The target is a plasmid stabilization system protein from Cyanophyceae, possibly a single domain of it.

Target sequence: MTYKVLITPEAELDLEDAYNWYEQQIMGLGSEFIRVVDASFSAIQRNLFACPNIHQQVRKKLIRKFPYGLLYIIDDVRRYRVFGL

Starting nanobody, numbered sequentially along the chain: QVQLVESGGGLVQAGDSLRLSCAASGRTFRIYNMGWFRQAPGKERERVASISPDARYTDYADSVKGRFTISRDNAKRTLYLQMNTLKPEDTAVYYCAAFFVSINGYWGQGTQVTVSS

Backbone model:
């Protein structure tokens, strides 16, 4: 069973801003952040409805080790849209 | 959004070297794993090499290990594949990709590499 993900341009910019900030703090920390974000994508895909709604249809998946959450909505049972951190 | 354009392909002889480039446009280059994939006529597409966002982790298919080197220049938004000691079995269309492990990403249109004996 494969879920399709759409990452909005705004979410991509948020991810890049965070990556650059962490990389400026410690070399390699930005890459660790991205690895943890990638793991969060996997977790969402395993169970789209596991994370609670925080406002209307918006759900938030907390990212391990970092003070961020992925904001997403479910378009249908096979697709979700990540629109921010 | 990332758009990818490969270049550097061509016709070469066995034993020659060739360097492929992949120019990325768009703001969000640095967050992606990058990779080279290839597809020969009538065969499934296969991974050739991949590189992490900070270039610290690389991986290679067994068939190219020791001959090919993947690298990236994040400032120039460019991915490279140095191909040494080319063999006829390396003949394929080579594709540049930007991806997350869990999510399909962006693909270039491909560049042809042909290695004759």
């Amino acid at each position: 069973m494969t879920y399709k993900v759409l990452i909005t341009p705004e979410a991509e910019l948020d991810l890049e801003d965070a990556y650059n900030w962490y990389e400026q703090q410690i070399m390699g920390l930005g890459s660790e952040f991205i690895r943890v974000v990638d793991a969060s994508f996997s977790a969402i895909q395993r169970n789209l409805f596991a994370c609670p709604n925080i406002h209307q249809q918006v759900r938030k998946k907390l990212i391990r080790k970092f003070p961020y959450g992925l904001l997403y909505i479910i378009d249908d049972v096979r697709r979700y849209r990540v629109f921010g951190l | 959004q990332v758009q990818l354009v490969e270049s550097g392909g061509g016709l070469v002889q066995a034993g020659d070297s060739l360097r492929l480039s992949c120019a990325a446009s768009g703001r969000t280059f640095r967050i992606y794993n990058m990779g080279w994939f290839r597809q020969a006529p009538g065969k499934e597409r296969e991974r050739v090499a991949s590189i992490s966002p900070d270039a610290r982790y690389t991986d290679y298919a067994d068939s190219v290990k020791g001959r090919f080197t993947i690298s990236r220049d994040n400032a120039k938004r460019t991915l490279y594949l140095q191909m040494n000691t080319l063999k006829p079995e390396d003949t394929a269309v080579y594709y540049c990709a930007a991806f997350f492990v869990s999510i399909n990403g962006y693909w270039g249109q491909g560049t042809q590499v042909t290695v004759s004996s």

Every structure and binding outcome here is computed rather than measured.

## Variant 1: Val101Gln + Ile103Leu

With Val101Gln + Ile103Leu in CDR3, the predicted interaction is undisturbed. Position 101 hydrogen bonds to target Asp38 through its backbone, which glutamine preserves while adding some packing. Leucine covers the same hydrophobic patch as isoleucine: target Val5, Ile7 and Phe41. The starting design remains the current lead.

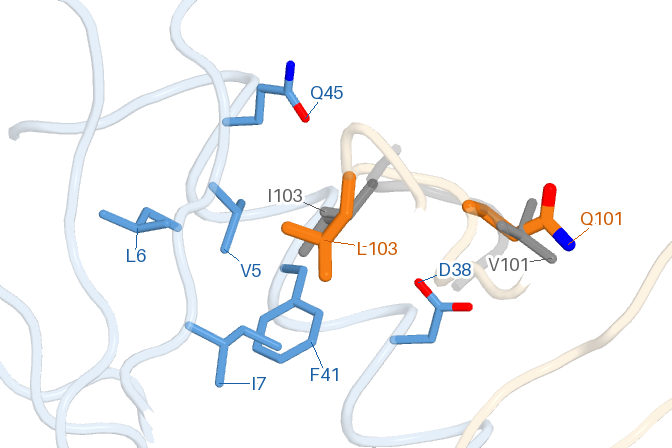
Val101Gln + Ile103Leu near target Val5, Ile7, Asp38 and Phe41, with old side chains gray, new ones orange and target residues blue. Dashes in these pictures mark polar contacts in a single prediction; a bond that most other predictions lack is treated as absent in the text.

## Variant 2: Ile31Ser

Ile31Ser, in CDR1, leaves modelled target engagement comparable to the current lead's. Isoleucine rests against target Leu15, Glu16, Tyr19 and Ile34. Serine gives up Leu15 but hydrogen bonds to Glu16, as do the backbones of binder Phe29 and Arg30. These gains may offset losses elsewhere, including binder Tyr32's bond to target Glu12. Ile31 stays.

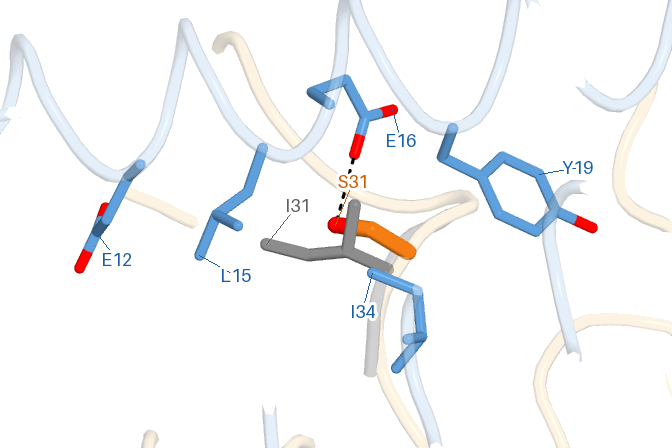
Ile31Ser beside target Leu15, Glu16, Tyr19 and Ile34.

## Variant 3: Arg30Ile

For the Arg30Ile variant, predicted affinity holds steady. The CDR1 arginine lies against target Tyr19, and isoleucine keeps that contact while also reaching Glu16. The positive charge seems dispensable here, but the replacement is not kept.

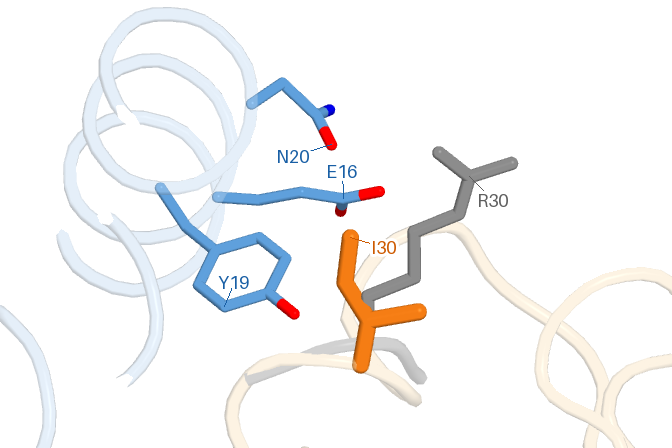
Arg30Ile with target Glu16, Tyr19 and Asn20.

## Variant 4: Thr28Lys + Phe100Tyr

The Thr28Lys + Phe100Tyr binder is predicted to grip far less tightly, and is dropped. In the current lead, CDR1's Thr28 touches target Glu12 and Glu16, while CDR3's Phe100 sits among target Ile7, Ile34, Asp38 and Phe41. The variant cannot be placed reliably, so its contacts are unknown. A hydroxyl might be costly in that largely hydrophobic site, or lysine too long at 28; the two effects cannot be separated.

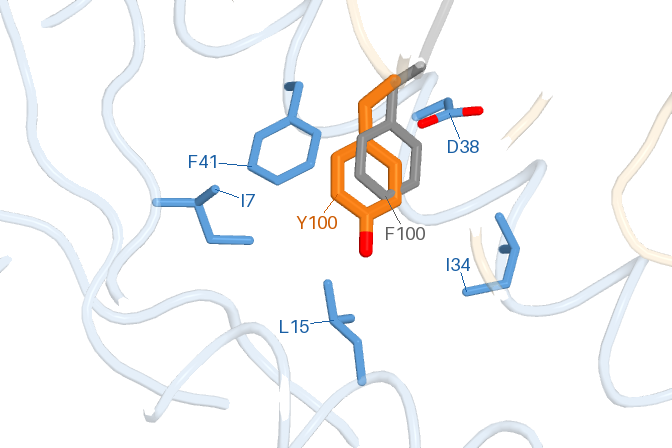
Phe100Tyr among target Ile7, Leu15, Ile34, Asp38 and Phe41.

## Variant 5: Ile31Leu + Tyr57His

Next comes Ile31Leu + Tyr57His, and computed affinity worsens. The first replacement reshapes the side chain facing target Leu15, Glu16, Tyr19 and Ile34; the second shrinks a CDR2 ring that leans on target Arg35. No trustworthy arrangement emerges to show which matters, and neither is carried forward.

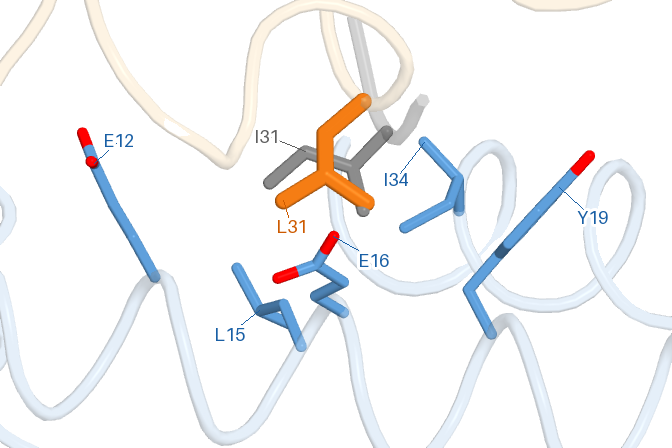
Ile31Leu facing target Leu15, Glu16, Tyr19 and Ile34.

## Variant 6: Ile103Tyr

Ile103Tyr makes little difference to the predicted interaction. The ring retains isoleucine's contacts with target Val5 and Ile7 but loses Phe41, and binder Asp54 loses its backbone bond to target Ser31. Extra bulk brings no apparent benefit, so the current lead stands.

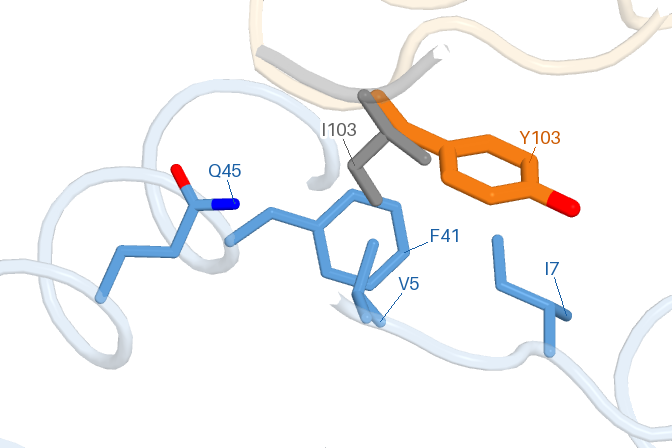
Ile103Tyr near target Val5, Ile7 and Phe41.

## Variant 7: Arg30Ile + Ile103Thr

Under Arg30Ile + Ile103Thr, modelled engagement stays about level. Ile30 again touches target Glu16 as well as Tyr19. Threonine keeps target Val5 and Phe41 but no longer reaches Ile7, suggesting that position 103 does not need a large hydrophobe. Neither replacement is adopted.

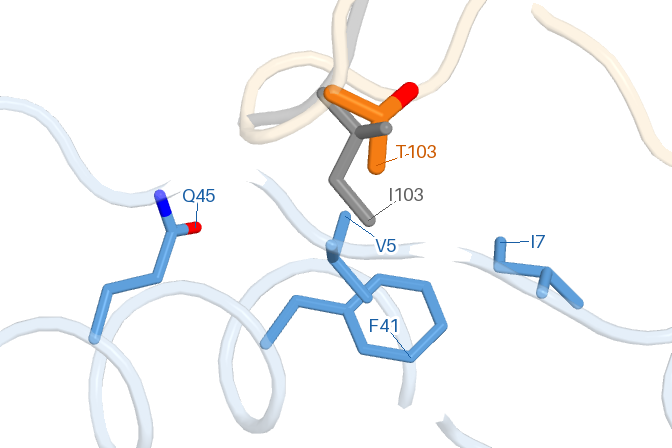
Ile103Thr with target Val5, Ile7 and Phe41.

## Variant 8: Arg30Tyr + Ile31Val

For Arg30Tyr + Ile31Val, predicted affinity declines. Both original residues touch target Tyr19, but the variant's placement is too uncertain to read new contacts. Since even serine is tolerated at 31, lost bulk alone is an unlikely cause. The ring at 30, or the combination, may fit poorly. The current lead is unchanged.

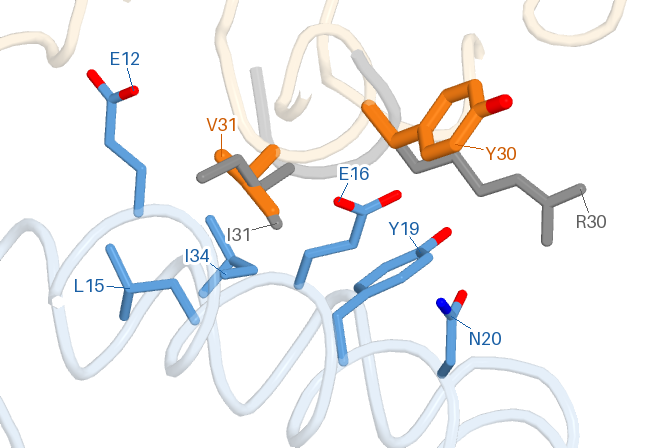
Arg30Tyr + Ile31Val near target Leu15, Glu16, Tyr19 and Ile34.

## Variant 9: Ser102Thr

The Ser102Thr form is expected to hold the target about as tightly as the current lead. Serine, in CDR3, hydrogen bonds to target Asp38 and Ser42. Threonine loses those bonds, still touches Ser42, and gains a backbone bond to target Gln45. Serine's polar network therefore looks replaceable, though threonine is not kept.

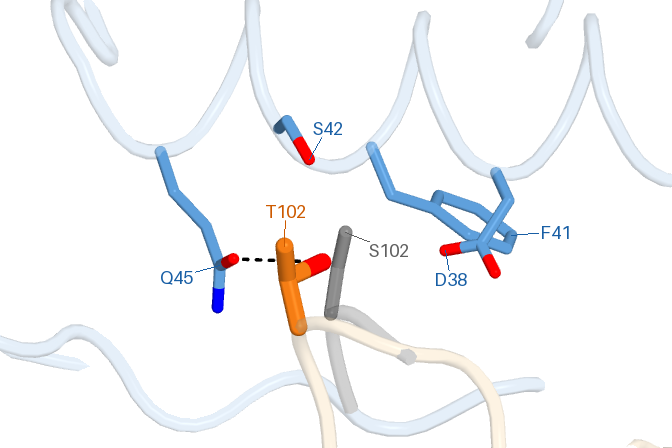
Ser102Thr beside target Asp38, Ser42 and Gln45.

## Variant 10: Ser102Ala + Asn104Glu

With Ser102Ala + Asn104Glu in CDR3, computed affinity improves. Alanine trades serine's hydrogen bonds for packing against target Phe41, Ser42 and Gln45, while neither residue at 104 makes a steady contact. Binder Asn33 now hydrogen bonds to target Asp38, and binder Phe100 loses target Ile7 and Ile34. A methyl group may suit the surface by Phe41, but neither replacement is tested alone. The pair becomes the current lead.

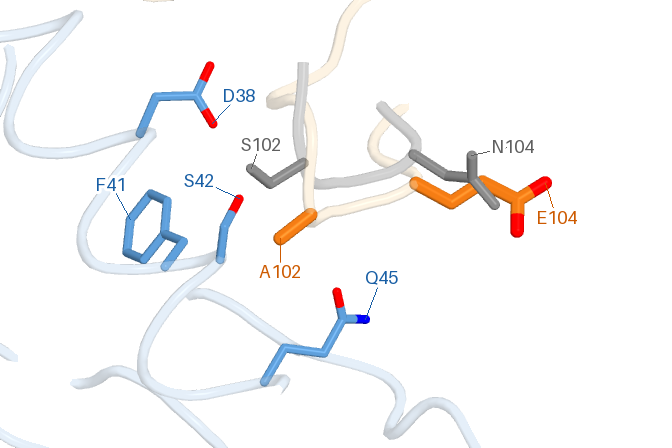
Ser102Ala + Asn104Glu, with target Asp38, Phe41, Ser42 and Gln45.

## Variant 11: Ile31Leu

Ile31Leu leaves the predicted interaction about as strong as before. In this lead, isoleucine touches target Leu15, Glu16 and Ile34. Leucine adds Tyr19, and binder Arg27 forms a salt bridge with target Glu16. The added contacts bring no clear gain, so Ile31 stays.

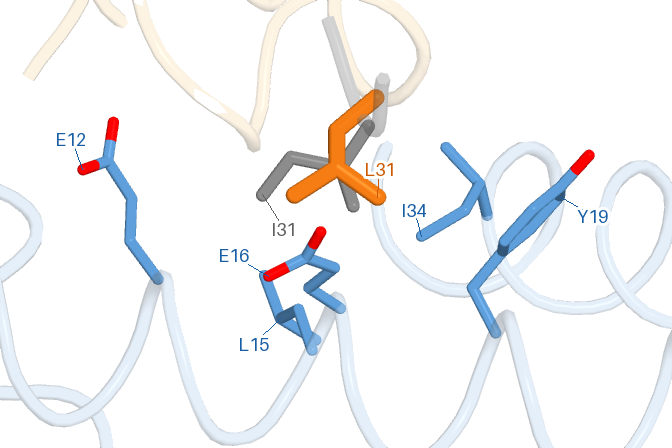
Ile31Leu among target Leu15, Glu16, Tyr19 and Ile34.

## Variant 12: Asn33Asp

Asn33Asp, in CDR1, reduces modelled engagement. The asparagine's hydrogen bond to target Asp38 gives way to two carboxylates close together, and binder Asp54 also comes near target Glu23. Charge repulsion is the likely cost, and Asn33 is retained.

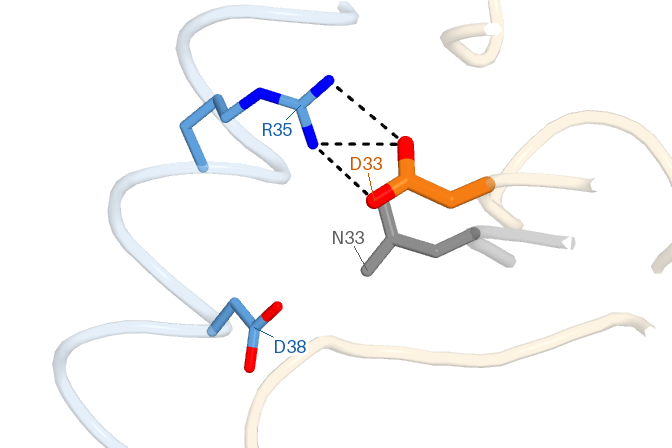
Asn33Asp near target Arg35 and Asp38.

## Variant 13: Arg27Lys

For Arg27Lys, predicted affinity is essentially unchanged. The CDR1 arginine rests on target Leu13, whereas lysine only grazes target Glu16. The Leu13 contact seems to contribute little, and the current lead keeps its arginine.

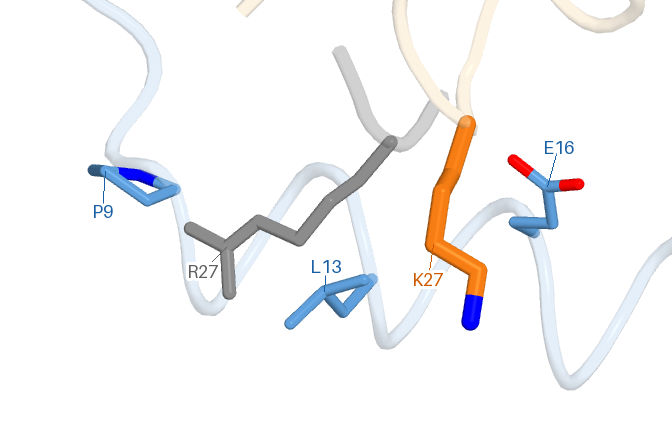
Arg27Lys with target Pro9, Leu13 and Glu16.

## Variant 14: Ile103Ser

The Ile103Ser binder is predicted to grip more tightly. Isoleucine lies against target Val5 and Phe41, while serine merely brushes Lys4 and Val5. The gains come from its neighbors: Ala102 forms a backbone-to-backbone hydrogen bond with target Val5, Glu104 packs against target Lys4, and Phe100 regains target Ile7.

Removing bulk probably lets CDR3 settle against the target's strand. Threonine brought no gain in variant 7, but it is larger and was tried without Ala102 and Glu104. Ser103 joins the current lead.

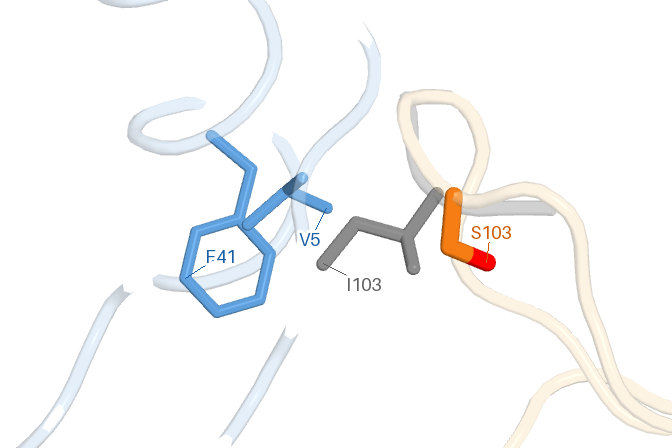
Ile103Ser beside target Val5 and Phe41.

## Variant 15: Ile31Met + Ala102Asn

With Ile31Met + Ala102Asn, computed affinity is maintained. Methionine keeps target Glu16, Tyr19 and Ile34 but loses Leu15. Asparagine preserves the backbone bond to target Val5 and exchanges alanine's packing for a hydrogen bond to Gln45. Binder Arg27 and Thr28 gain polar contacts with target Glu16, while some contacts with Glu12 disappear. These shifts may cancel, and neither replacement is kept.

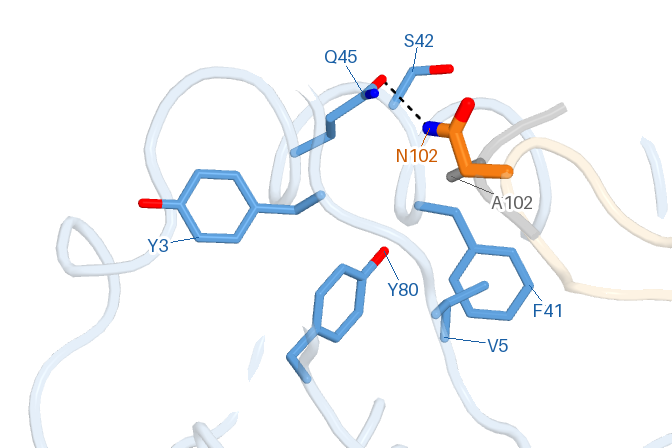
Ala102Asn near target Val5, Phe41, Ser42 and Gln45.

## Variant 16: Ile31Leu

Ile31Leu, now alongside Ser103, reinforces the predicted interaction. Leucine touches the same target residues as isoleucine: Leu15, Glu16, Tyr19 and Ile34. Binder Arg27 gains the salt bridge to target Glu16, but that also appeared in variants 11 and 15 without benefit, so contacts do not fully explain the result. Leucine's value may depend on how CDR3 is seated. This becomes the current lead.

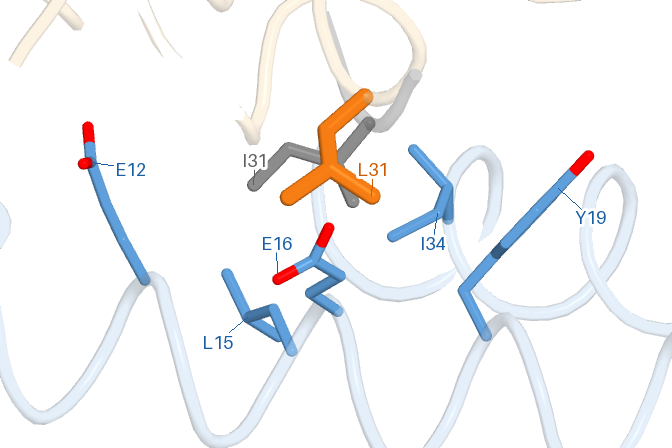
Ile31Leu against target Leu15, Glu16, Tyr19 and Ile34.

## Variant 17: Ala102Asn

Ala102Asn leaves modelled engagement far below the current lead's. The backbone bond to target Val5 survives, and asparagine both touches and hydrogen bonds to target Gln45, but alanine's packing on Val5 and Phe41 is gone. A polar amide may suit that hydrophobic spot poorly. However, the same packing was lost without a net penalty alongside Met31, so the size of the drop is unexplained. Ala102 stays.

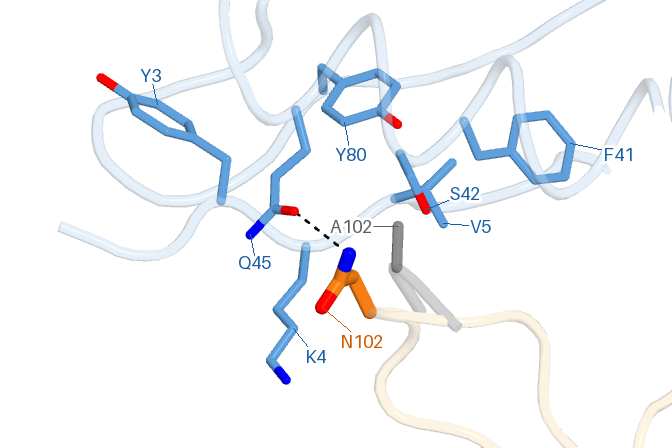
Ala102Asn with target Val5, Phe41, Ser42 and Gln45.

## What the target wants

The best design is variant 16, carrying Ile31Leu + Ser102Ala + Ile103Ser + Asn104Glu. It is predicted to bind far better than the starting nanobody, with moderate confidence in the modelled interface.

Final sequence: QVQLVESGGGLVQAGDSLRLSCAASGRTFRLYNMGWFRQAPGKERERVASISPDARYTDYADSVKGRFTISRDNAKRTLYLQMNTLKPEDTAVYYCAAFFVASEGYWGQGTQVTVSS

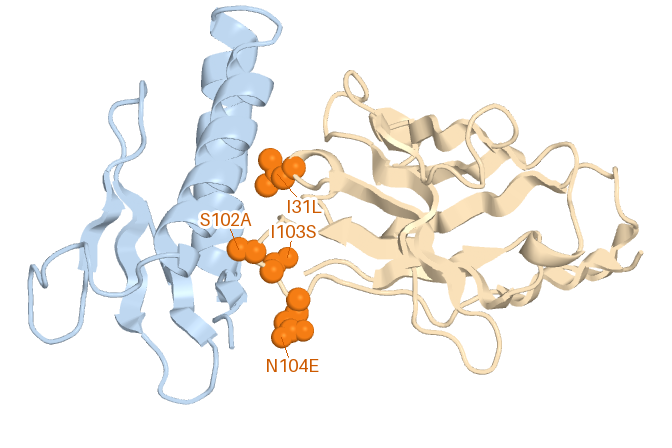
The final complex, with the target pale blue, the binder pale orange and side chains that differ from the start as orange spheres.

The predictions favor two main contact areas. On the target's helices, binder position 31 fits among Leu15, Glu16, Tyr19 and Ile34, where leucine does best in the final setting, though other side chains are tolerated. Around it, binder Tyr32 and Tyr106 hydrogen bond to target Glu12, Arg27 pairs with target Glu16, and neutral Asn33 bonds to target Asp38.

In CDR3, the predictions favor keeping Phe100 against target Ile7 and Phe41, followed by small residues at 102 and 103. Alanine at 102 packs on target Val5 and Phe41, and serine at 103 appears to let the loop's backbone pair with the target's strand. Glu104 then lies against target Lys4, though its own contribution is untested.

The models argue against a negative charge at 33 and, in the final setting, asparagine at 102, while bulk at 103 offers no advantage. Thr28Lys + Phe100Tyr, Ile31Leu + Tyr57His and Arg30Tyr + Ile31Val are disfavored as pairs. Added contacts alone are a poor guide, and a replacement that is neutral in one design can help or harm in another.